Target: hydrogenase maturation protease from Burkholderiales.

Target sequence: MRPPLLIGIGNPARGDDGLGPALVEALQTEPGLEAIAVFQLQVEDALLLADRPAVLFVDAARPGHAGDGVQLRPISAQPDRAPISHALQPEALLAVARDVLGQAPPPAALLAIEGEHFGLGEGLSGVAAARMPVAQALVRDWLTRAVA

Starting minibinder: MRRLEEFPASVRERVRRARRRPVPPAPPGGYTARKARVGDYEIAVYVRRLPDGSIDVTVLVLDRNNRLLLRA

Modelled complex:
């Protein structure tokens, strides 16, 4: 059994779109967790989901789209029926994993972290940086449940 | 990762055909996924309709343990 997987999604060169990769970097040495960063989910990333007890996707959210600014919620496999972007969504990747691996995808959740600025060449905003400790605590809490 | 030229002719032809003549998703679906065995390999074809209406094709060549050998 491989460890629980954290996938941080986003572009570090675009301000708060770097929140996912930043969280991965902060948790790179967390015991019992495998953490990786990707710019965008690709179909082959479904192979990373094999033999996992759980997977957590981390992505930046636009203002007003992440509850109280940081929201962890369960997700399930959903075919990409009407894609709104070129990017593969976490729910769609779970559906790909089911089809490619021939088995149910692992239990999955999405940690959405509200960002403020998404400009090219910007680092994390002060608002986004302030949310990082809360996000880290939620990942660690999730991790204890994933291995229980 | 191996290159396409390193695979048997049957695998190479299947990969090329999938890319040349993708099976588009049936409405209302936005993607299709197919997996087929070719010799000692599994070939997974993922065809996705993009927001601009174009077709995006990804072909994965896997071994029998689902290890990725080629992405095309």
């Amino acid at each position: 059994m491989r460890p629980p997987l954290l996938i941080g999604i986003g572009n570090p060169a675009r301000g708060d779109d770097g929140l996912g990769p930043a969280l991965v970097e902060a948790l790179q040495t967390e015991p019992g967790l495998e953490a990786i960063a990707v710019f965008q989910l690709q179909v082959e990333d479904a192979l990373l989901l094999a033999d996992r007890p759980a997977v957590l996707f981390v992505d930046a959210a636009r203002p007003g789209h992440a509850g109280d600014g940081v929201q962890l919620r369960p997700i399930s496999a959903q075919p990409d029926r009407a894609p709104i972007s070129h990017a593969l969504q976490p729910e769609a990747l779970l559906a790909v994993a089911r089809d490619v691996l021939g088995q149910a995808p692992p239990p999955a959740a999405l940690l959405a972290i509200e960002g403020e600025h998404f400009g090219l060449g910007e680092g994390l905003s002060g608002v986004a940086a302030a949310r990082m400790p809360v996000a880290q605590a939620l990942v660690r809490d999730w991790l204890t449940r994933a291995v229980a | 990762m191996r290159r396409l030229e390193e695979f048997p002719a049957s695998v190479r032809e299947r990969v090329r055909r999938a890319r040349r003549r993708p099976v588009p998703p049936a409405p209302p679906g936005g993607y299709t996924a197919r997996k087929a065995r070719v010799g000692d390999y599994e070939i997974a074809v993922y065809v996705r309709r993009l927001p601009d209406g174009s077709i995006d094709v990804t072909v994965l060549v896997l071994d029998r343990n689902n290890r990725l050998l080629l992405r095309a």

All structures, and all verdicts on whether binding rose, fell or held, were computed rather than measured.

## Round 1

Lys35→Gln + Leu62→Val changed two binder strand residues. Lys35 had packed against target Val100 and hydrogen-bonded to its backbone, while Leu62 had rested on target Leu47. Against the parent sequence, predicted binding gave the parent a large advantage. The variant could not be placed reliably, perhaps because both shorter side chains fell short of their partners.

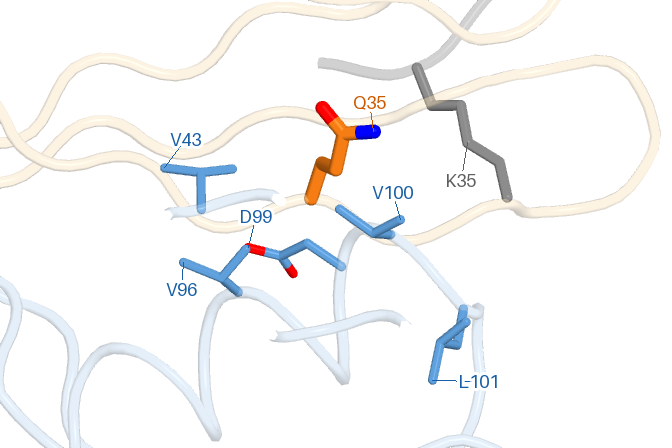
Lys35→Gln overlaid on the parent's pose near target Asp99, Val100 and Leu101, with the old side chain gray, the new one orange and target residues blue. Each close-up shows one of several predicted models, with close polar atoms joined by dashes; only those that persist from model to model count as bonds in the text.

## Round 2

Arg48→Gly + Arg49→Lys + Leu62→Ala all fell on strands. Arg48 had formed a salt bridge with target Asp80 and hydrogen bonds to the backbone of Ser85, His86 and Ala87. Arg49 had grazed target Pro83, and Leu62 had met Leu47. The modeling suggested much looser binding than the parent's. No dependable pose emerged. Glycine and alanine probably stripped away both polar anchoring and hydrophobic contact.

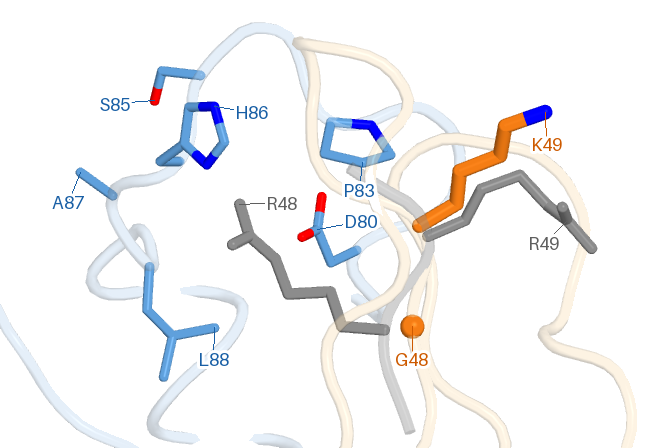
Arg48→Gly + Arg49→Lys overlaid on the parent's pose near target Asp80, Pro83 and His86.

## Round 3

In Pro51→Leu + Leu62→Ile + Leu68→Gln, the loop proline had lain against target Pro83 and Ser85, both leucines against Leu47, and Leu68 also against Glu44. Together, the mutations appeared to disfavor binding in the prediction. The docking was uncertain, but a looser loop or poorer hydrophobic cover for Leu47 could have contributed.

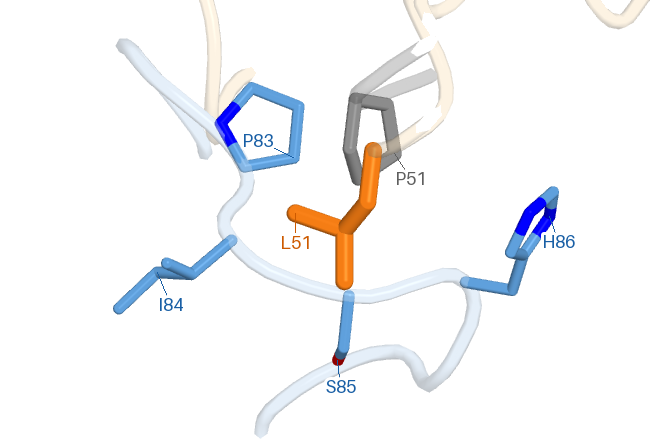
Pro51→Leu overlaid on the parent's pose beside target Pro83 through His86.

## Round 4

Tyr31→His + Ala33→Ile altered a loop and the first strand. Tyr31 had contacted target Pro79 and Asp80 and hydrogen-bonded to Asp99, which Ala33 also touched. Predicted binding gave the variant a large advantage, and it became the parent sequence. His31 kept only the Pro79 contact, while Ile33 reached both Asp99 and Val100. Isoleucine plausibly covered the target helix better and histidine may have fitted more easily, though their shares were not separated.

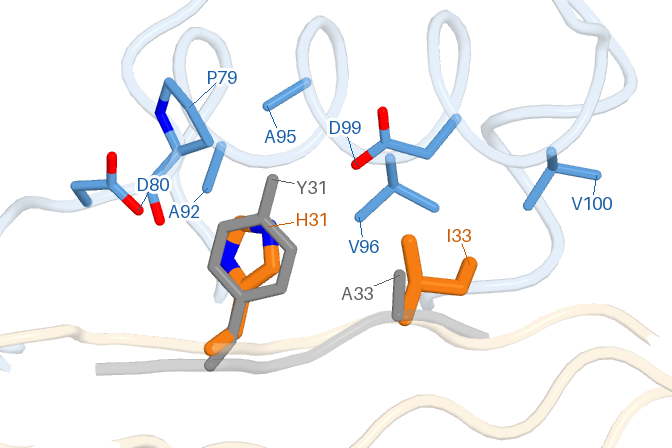
Tyr31→His + Ala33→Ile near target Pro79, Asp99 and Val100.

## Round 5

Gly29→Thr + Arg71→His replaced a loop glycine that had brushed target Asp80 and Arg81, and a strand arginine that had hydrogen-bonded to Gln42 and formed a salt bridge with Glu44. The model suggested that binding loosened sharply. It gave no trustworthy pose. Histidine, shorter and mostly neutral, would be a poor partner for Glu44, and threonine may have restricted the loop.

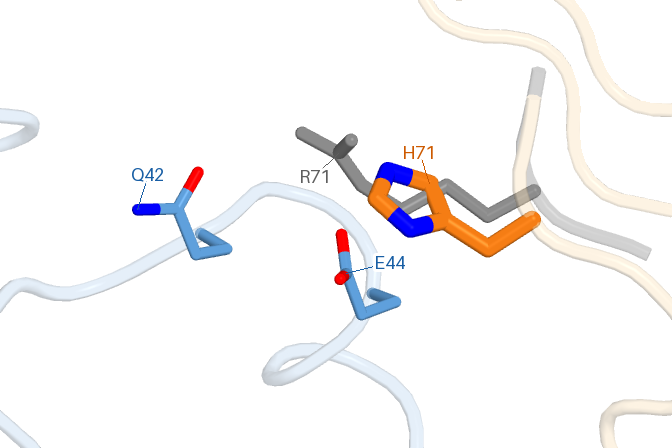
Arg71→His near target Gln42 and Glu44.

## Round 6

His31→Tyr + Tyr46→Asn + Asn66→Phe changed contacts with target Pro79 (His31), Val43 and Val96 (strand residue Tyr46), and Leu101 (loop residue Asn66). As a set, they were predicted to disfavor binding strongly. The complex was left unresolved. One possible cause was that small, polar asparagine could not cover the valines as an aromatic ring had.

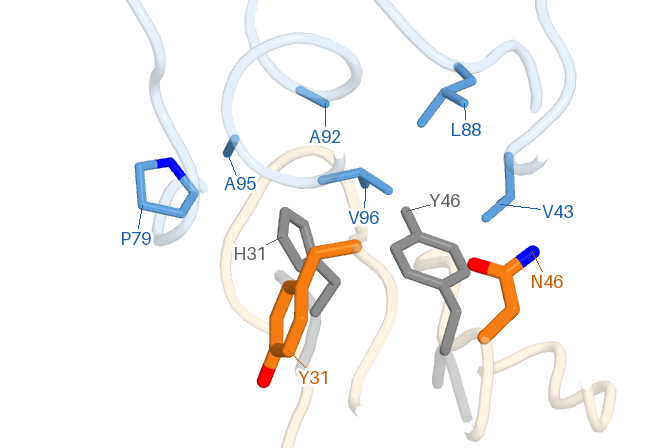
His31→Tyr + Tyr46→Asn overlaid on the parent's pose near target Val43, Pro79 and Val96.

## Round 7

Before Ile33→Gln + Tyr46→Phe + Asp52→Glu, Ile33 had packed against target Asp99 and Val100, Tyr46 against Val43 and Val96, and loop residue Asp52 lightly against His86. The parent held a wide advantage in predicted binding. The variant had no reliable placement. Polar glutamine may have suited Val100 poorly, although the lost tyrosine hydroxyl could also have mattered.

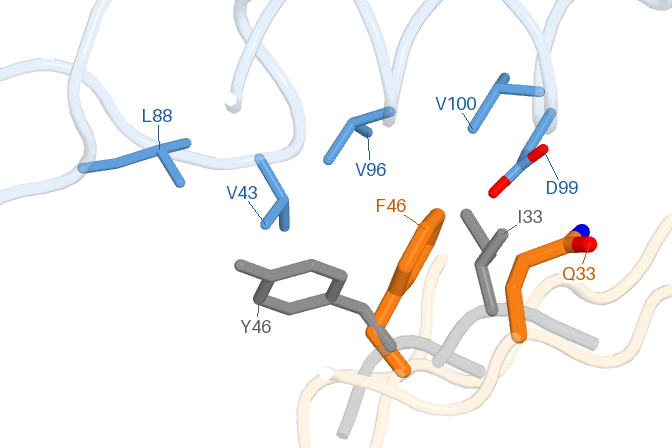
Tyr46→Phe + Ile33→Gln overlaid near target Val43, Val96, Asp99 and Val100.

## Round 8

Pro24→Leu + Gly29→Ser + His31→Tyr all lay in a binder loop. Pro24 had no lasting target contact, Gly29 had skimmed Asp80 and Arg81, and His31 had touched Pro79. The modeled complex suggested much weaker binding. The binder shifted, with Tyr31 against Pro79 and Ala95, Ser29 just reaching Asp80, and Leu24 still free. A bulkier ring or a reshaped loop may have displaced it.

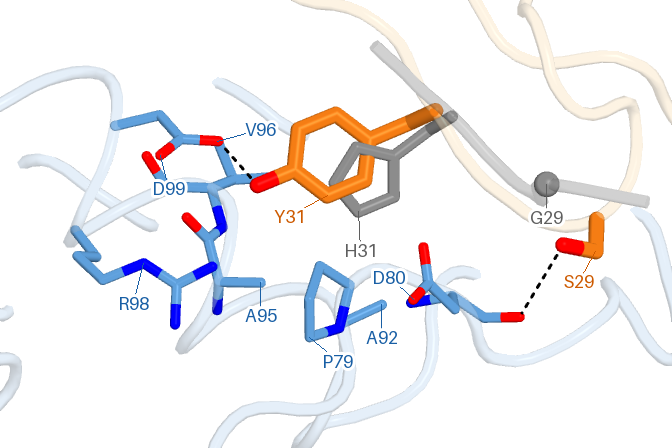
His31→Tyr + Gly29→Ser near target Pro79, Asp80 and Ala95.

## Round 9

Pro28→Asp + Thr58→Val + Asn65→Arg replaced a loop proline that had grazed target Asp80 and Ala82, a strand threonine against Val43, and a loop asparagine with no steady partner. The combination appeared to favor binding in the model and became the parent sequence. Asp28 formed a salt bridge with target Arg81, Val58 stayed on Val43, and Arg65 remained unengaged. Binder His31 and Ile33 also gained contact with Val96. Charge pairing and a better hydrophobic match were both plausible contributors.

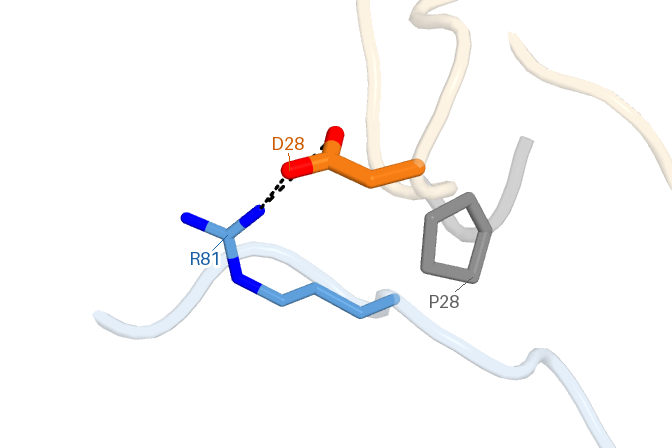
Pro28→Asp beside target Arg81.

## Round 10

In Gly30→Ser + Lys35→Phe + Leu60→Arg, the loop glycine had lightly touched target Pro79, Asp80 and Arg81. On the strands, Lys35 had bonded to Val100's backbone and Leu60 had packed against Glu44. Predicted binding put the parent far ahead. No convincing complex formed. Phenylalanine could not donate lysine's hydrogen bond, and arginine may have crowded the interface despite Glu44's opposite charge.

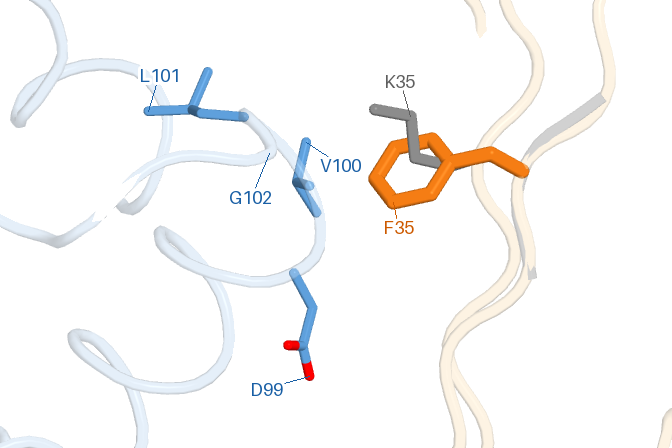
Lys35→Phe overlaid on the parent's pose near target Asp99, Val100 and Leu101.

## Round 11

Leu68→Met changed a loop residue resting on target Glu44 and Leu47. The modeled complex suggested essentially unchanged binding, and the parent was retained. Methionine made the same contacts, so a similarly sized hydrophobic side chain seemed sufficient.

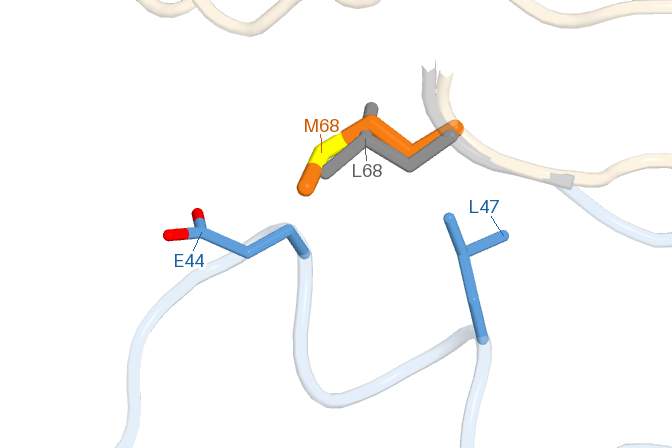
Leu68→Met beside target Glu44 and Leu47.

## Round 12

Before Arg48→Glu + Leu62→Thr, Arg48 had paired with target Asp80 and hydrogen-bonded to His86's backbone, while Leu62 had contacted Leu47. The pair was predicted to disfavor binding heavily. Thr62 still touched Leu47, but Glu48 disengaged, and the binder lost its Asp28 salt bridge to Arg81 and its Pro51 contact with Ser85. A negative charge near Asp80 probably unsettled the fit along this target loop.

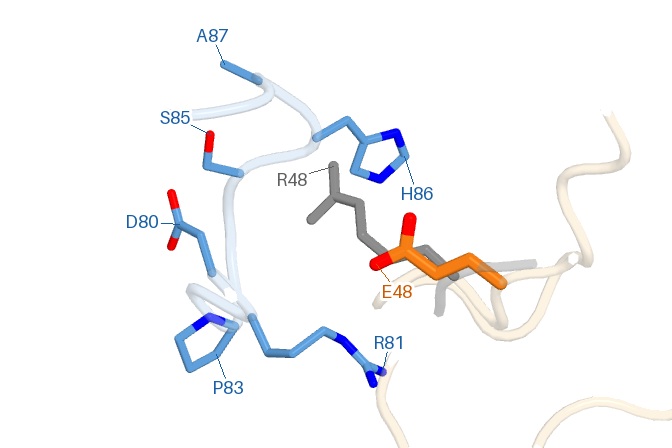
Arg48→Glu near target Asp80, Arg81, Ser85 and His86.

## Round 13

Asp56→Glu lengthened a third-strand residue with no persistent target contact. The advantage in predicted binding went to the variant, which became the parent sequence. Glu56 made no steady contact either, so contacts did not explain the gain. Glutamate's greater tolerance for strand geometry may have helped.

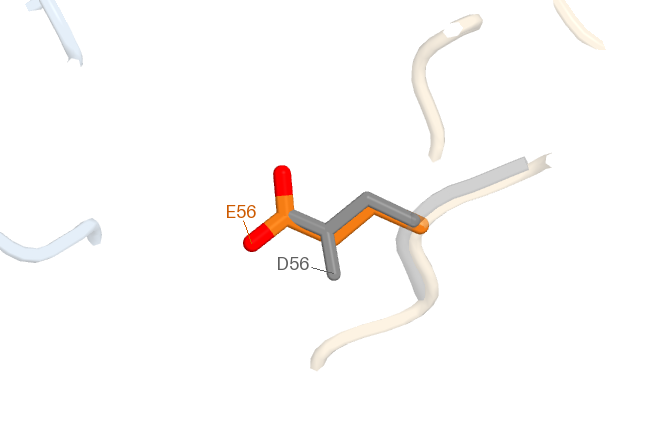
Asp56→Glu, with no target residue close enough to be drawn.

## Round 14

Val58→Thr restored the original residue where valine had packed against target Val43. The model suggested far looser binding. Thr58 only grazed Val43, and binder His31 lost its Val96 contact and a hydrogen bond to Asp99, although Arg48 regained a salt bridge with Asp80. Since the two side chains are similar in shape, this single mutation pointed to a need for nonpolar character opposite Val43.

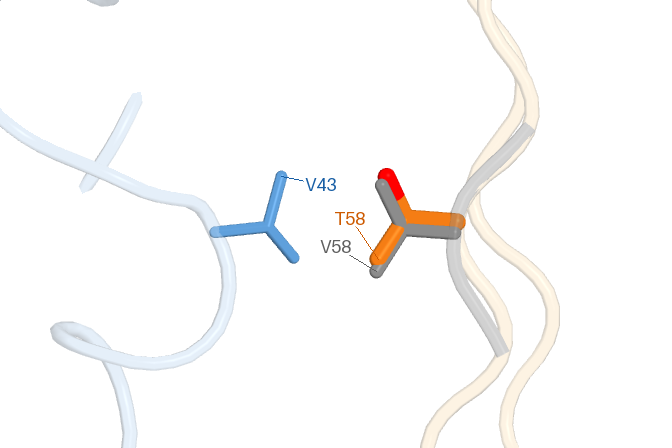
Val58→Thr beside target Val43.

## Round 15

Asp28→Ser + Arg48→Gly + Leu50→Met changed the salt-bridge partner of target Arg81 and two strand residues at His86, where Arg48 had bonded to the backbone and Leu50 had packed. Together they appeared to disfavor binding in the model. Ser28 made a backbone hydrogen bond to Arg81 and Met50 kept the His86 contact, but Gly48 held nothing and binder Ile33 left Val96. The lost polar anchors were a likely cause.

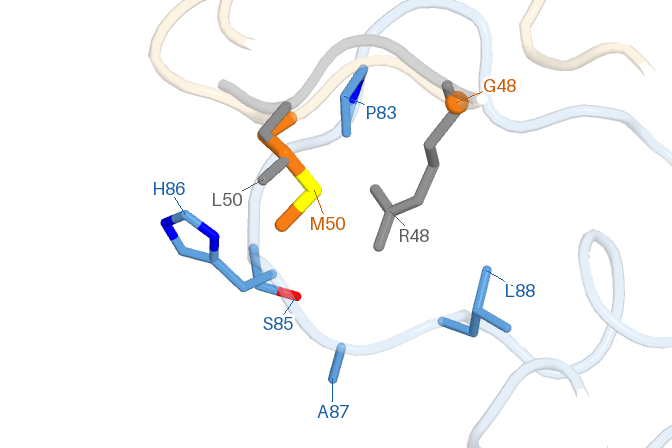
Arg48→Gly + Leu50→Met near target Ser85, His86 and Ala87.

## Round 16

Before Asp28→Arg + Pro51→Leu + Leu60→Ala, Asp28 had paired with target Arg81, Pro51 had nestled against Pro83 through His86, and Leu60 had met Glu44. Predicted binding favored the parent by a wide margin. The pose was too uncertain to read. Arg28 would be expected to repel Arg81, and the other mutations may have cost packing.

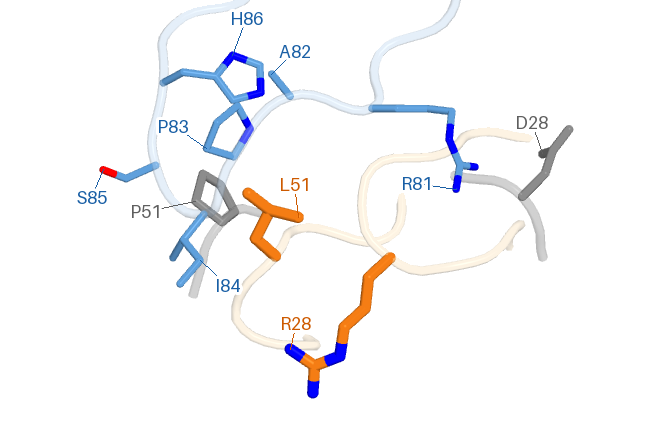
Pro51→Leu + Asp28→Arg overlaid on the parent's pose near target Arg81 through His86.

## Round 17

Arg49→Lys + Leu60→Ile conservatively replaced strand residues that had brushed target Pro83 and packed against Glu44, respectively. The modeled complex suggested looser binding. Lys49 kept the faint Pro83 contact, while Ile60 only skimmed Glu44 and Val100. Branching closer to the backbone may have spoiled the fit that leucine had.

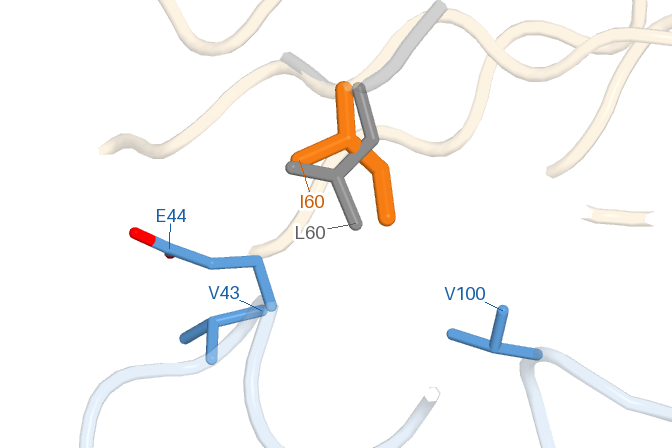
Leu60→Ile near target Val43, Glu44 and Val100.

## What the predictions favored

The best design came from round 13 and carried Pro28→Asp + Tyr31→His + Ala33→Ile + Asp56→Glu + Thr58→Val + Asn65→Arg. Its interface was confidently modeled, and its predicted binding far exceeded the starting design's.

Final sequence: MRRLEEFPASVRERVRRARRRPVPPAPDGGHTIRKARVGDYEIAVYVRRLPDGSIEVVVLVLDRRNRLLLRA

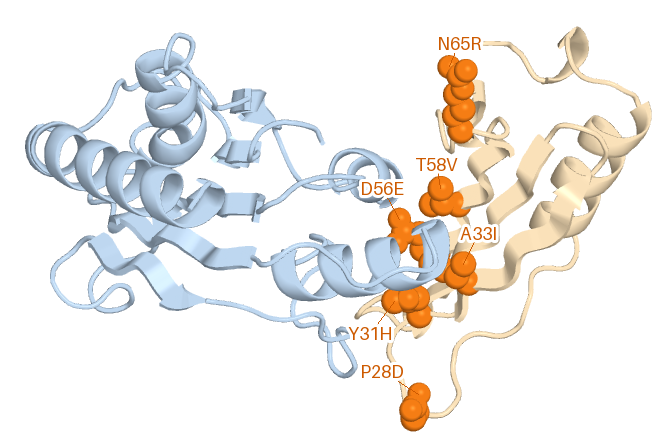
The final complex, with the target pale blue, the binder pale orange and side chains that differ from the start as orange spheres.

The predictions favored hydrophobic cover for the target's helices. The clearest case was binder Val58 against Val43. Ile33 and Tyr46 covered Val96, with Ile33 also reaching Val100. Leu60, Leu62 and Leu68 lay over Glu44 and Leu47, and methionine served equally at 68.

Around that core, they favored matched polar partners: Asp28 for target Arg81, Arg71 for Gln42 and Glu44, His31 for Asp99, and Lys35 and Arg48 for the backbones of Val100 and His86. Leu50 and Pro51 fitted the target loop around His86, while Glu56 helped without steady contact.

The predictions argued against threonine at binder position 58. They also disfavored charge reversal at 28 or 48, shorter or β-branched replacements for Leu60 and Leu62, and removal of the hydrogen-bond donors at 35, 48 and 71, though these were only tested alongside other mutations.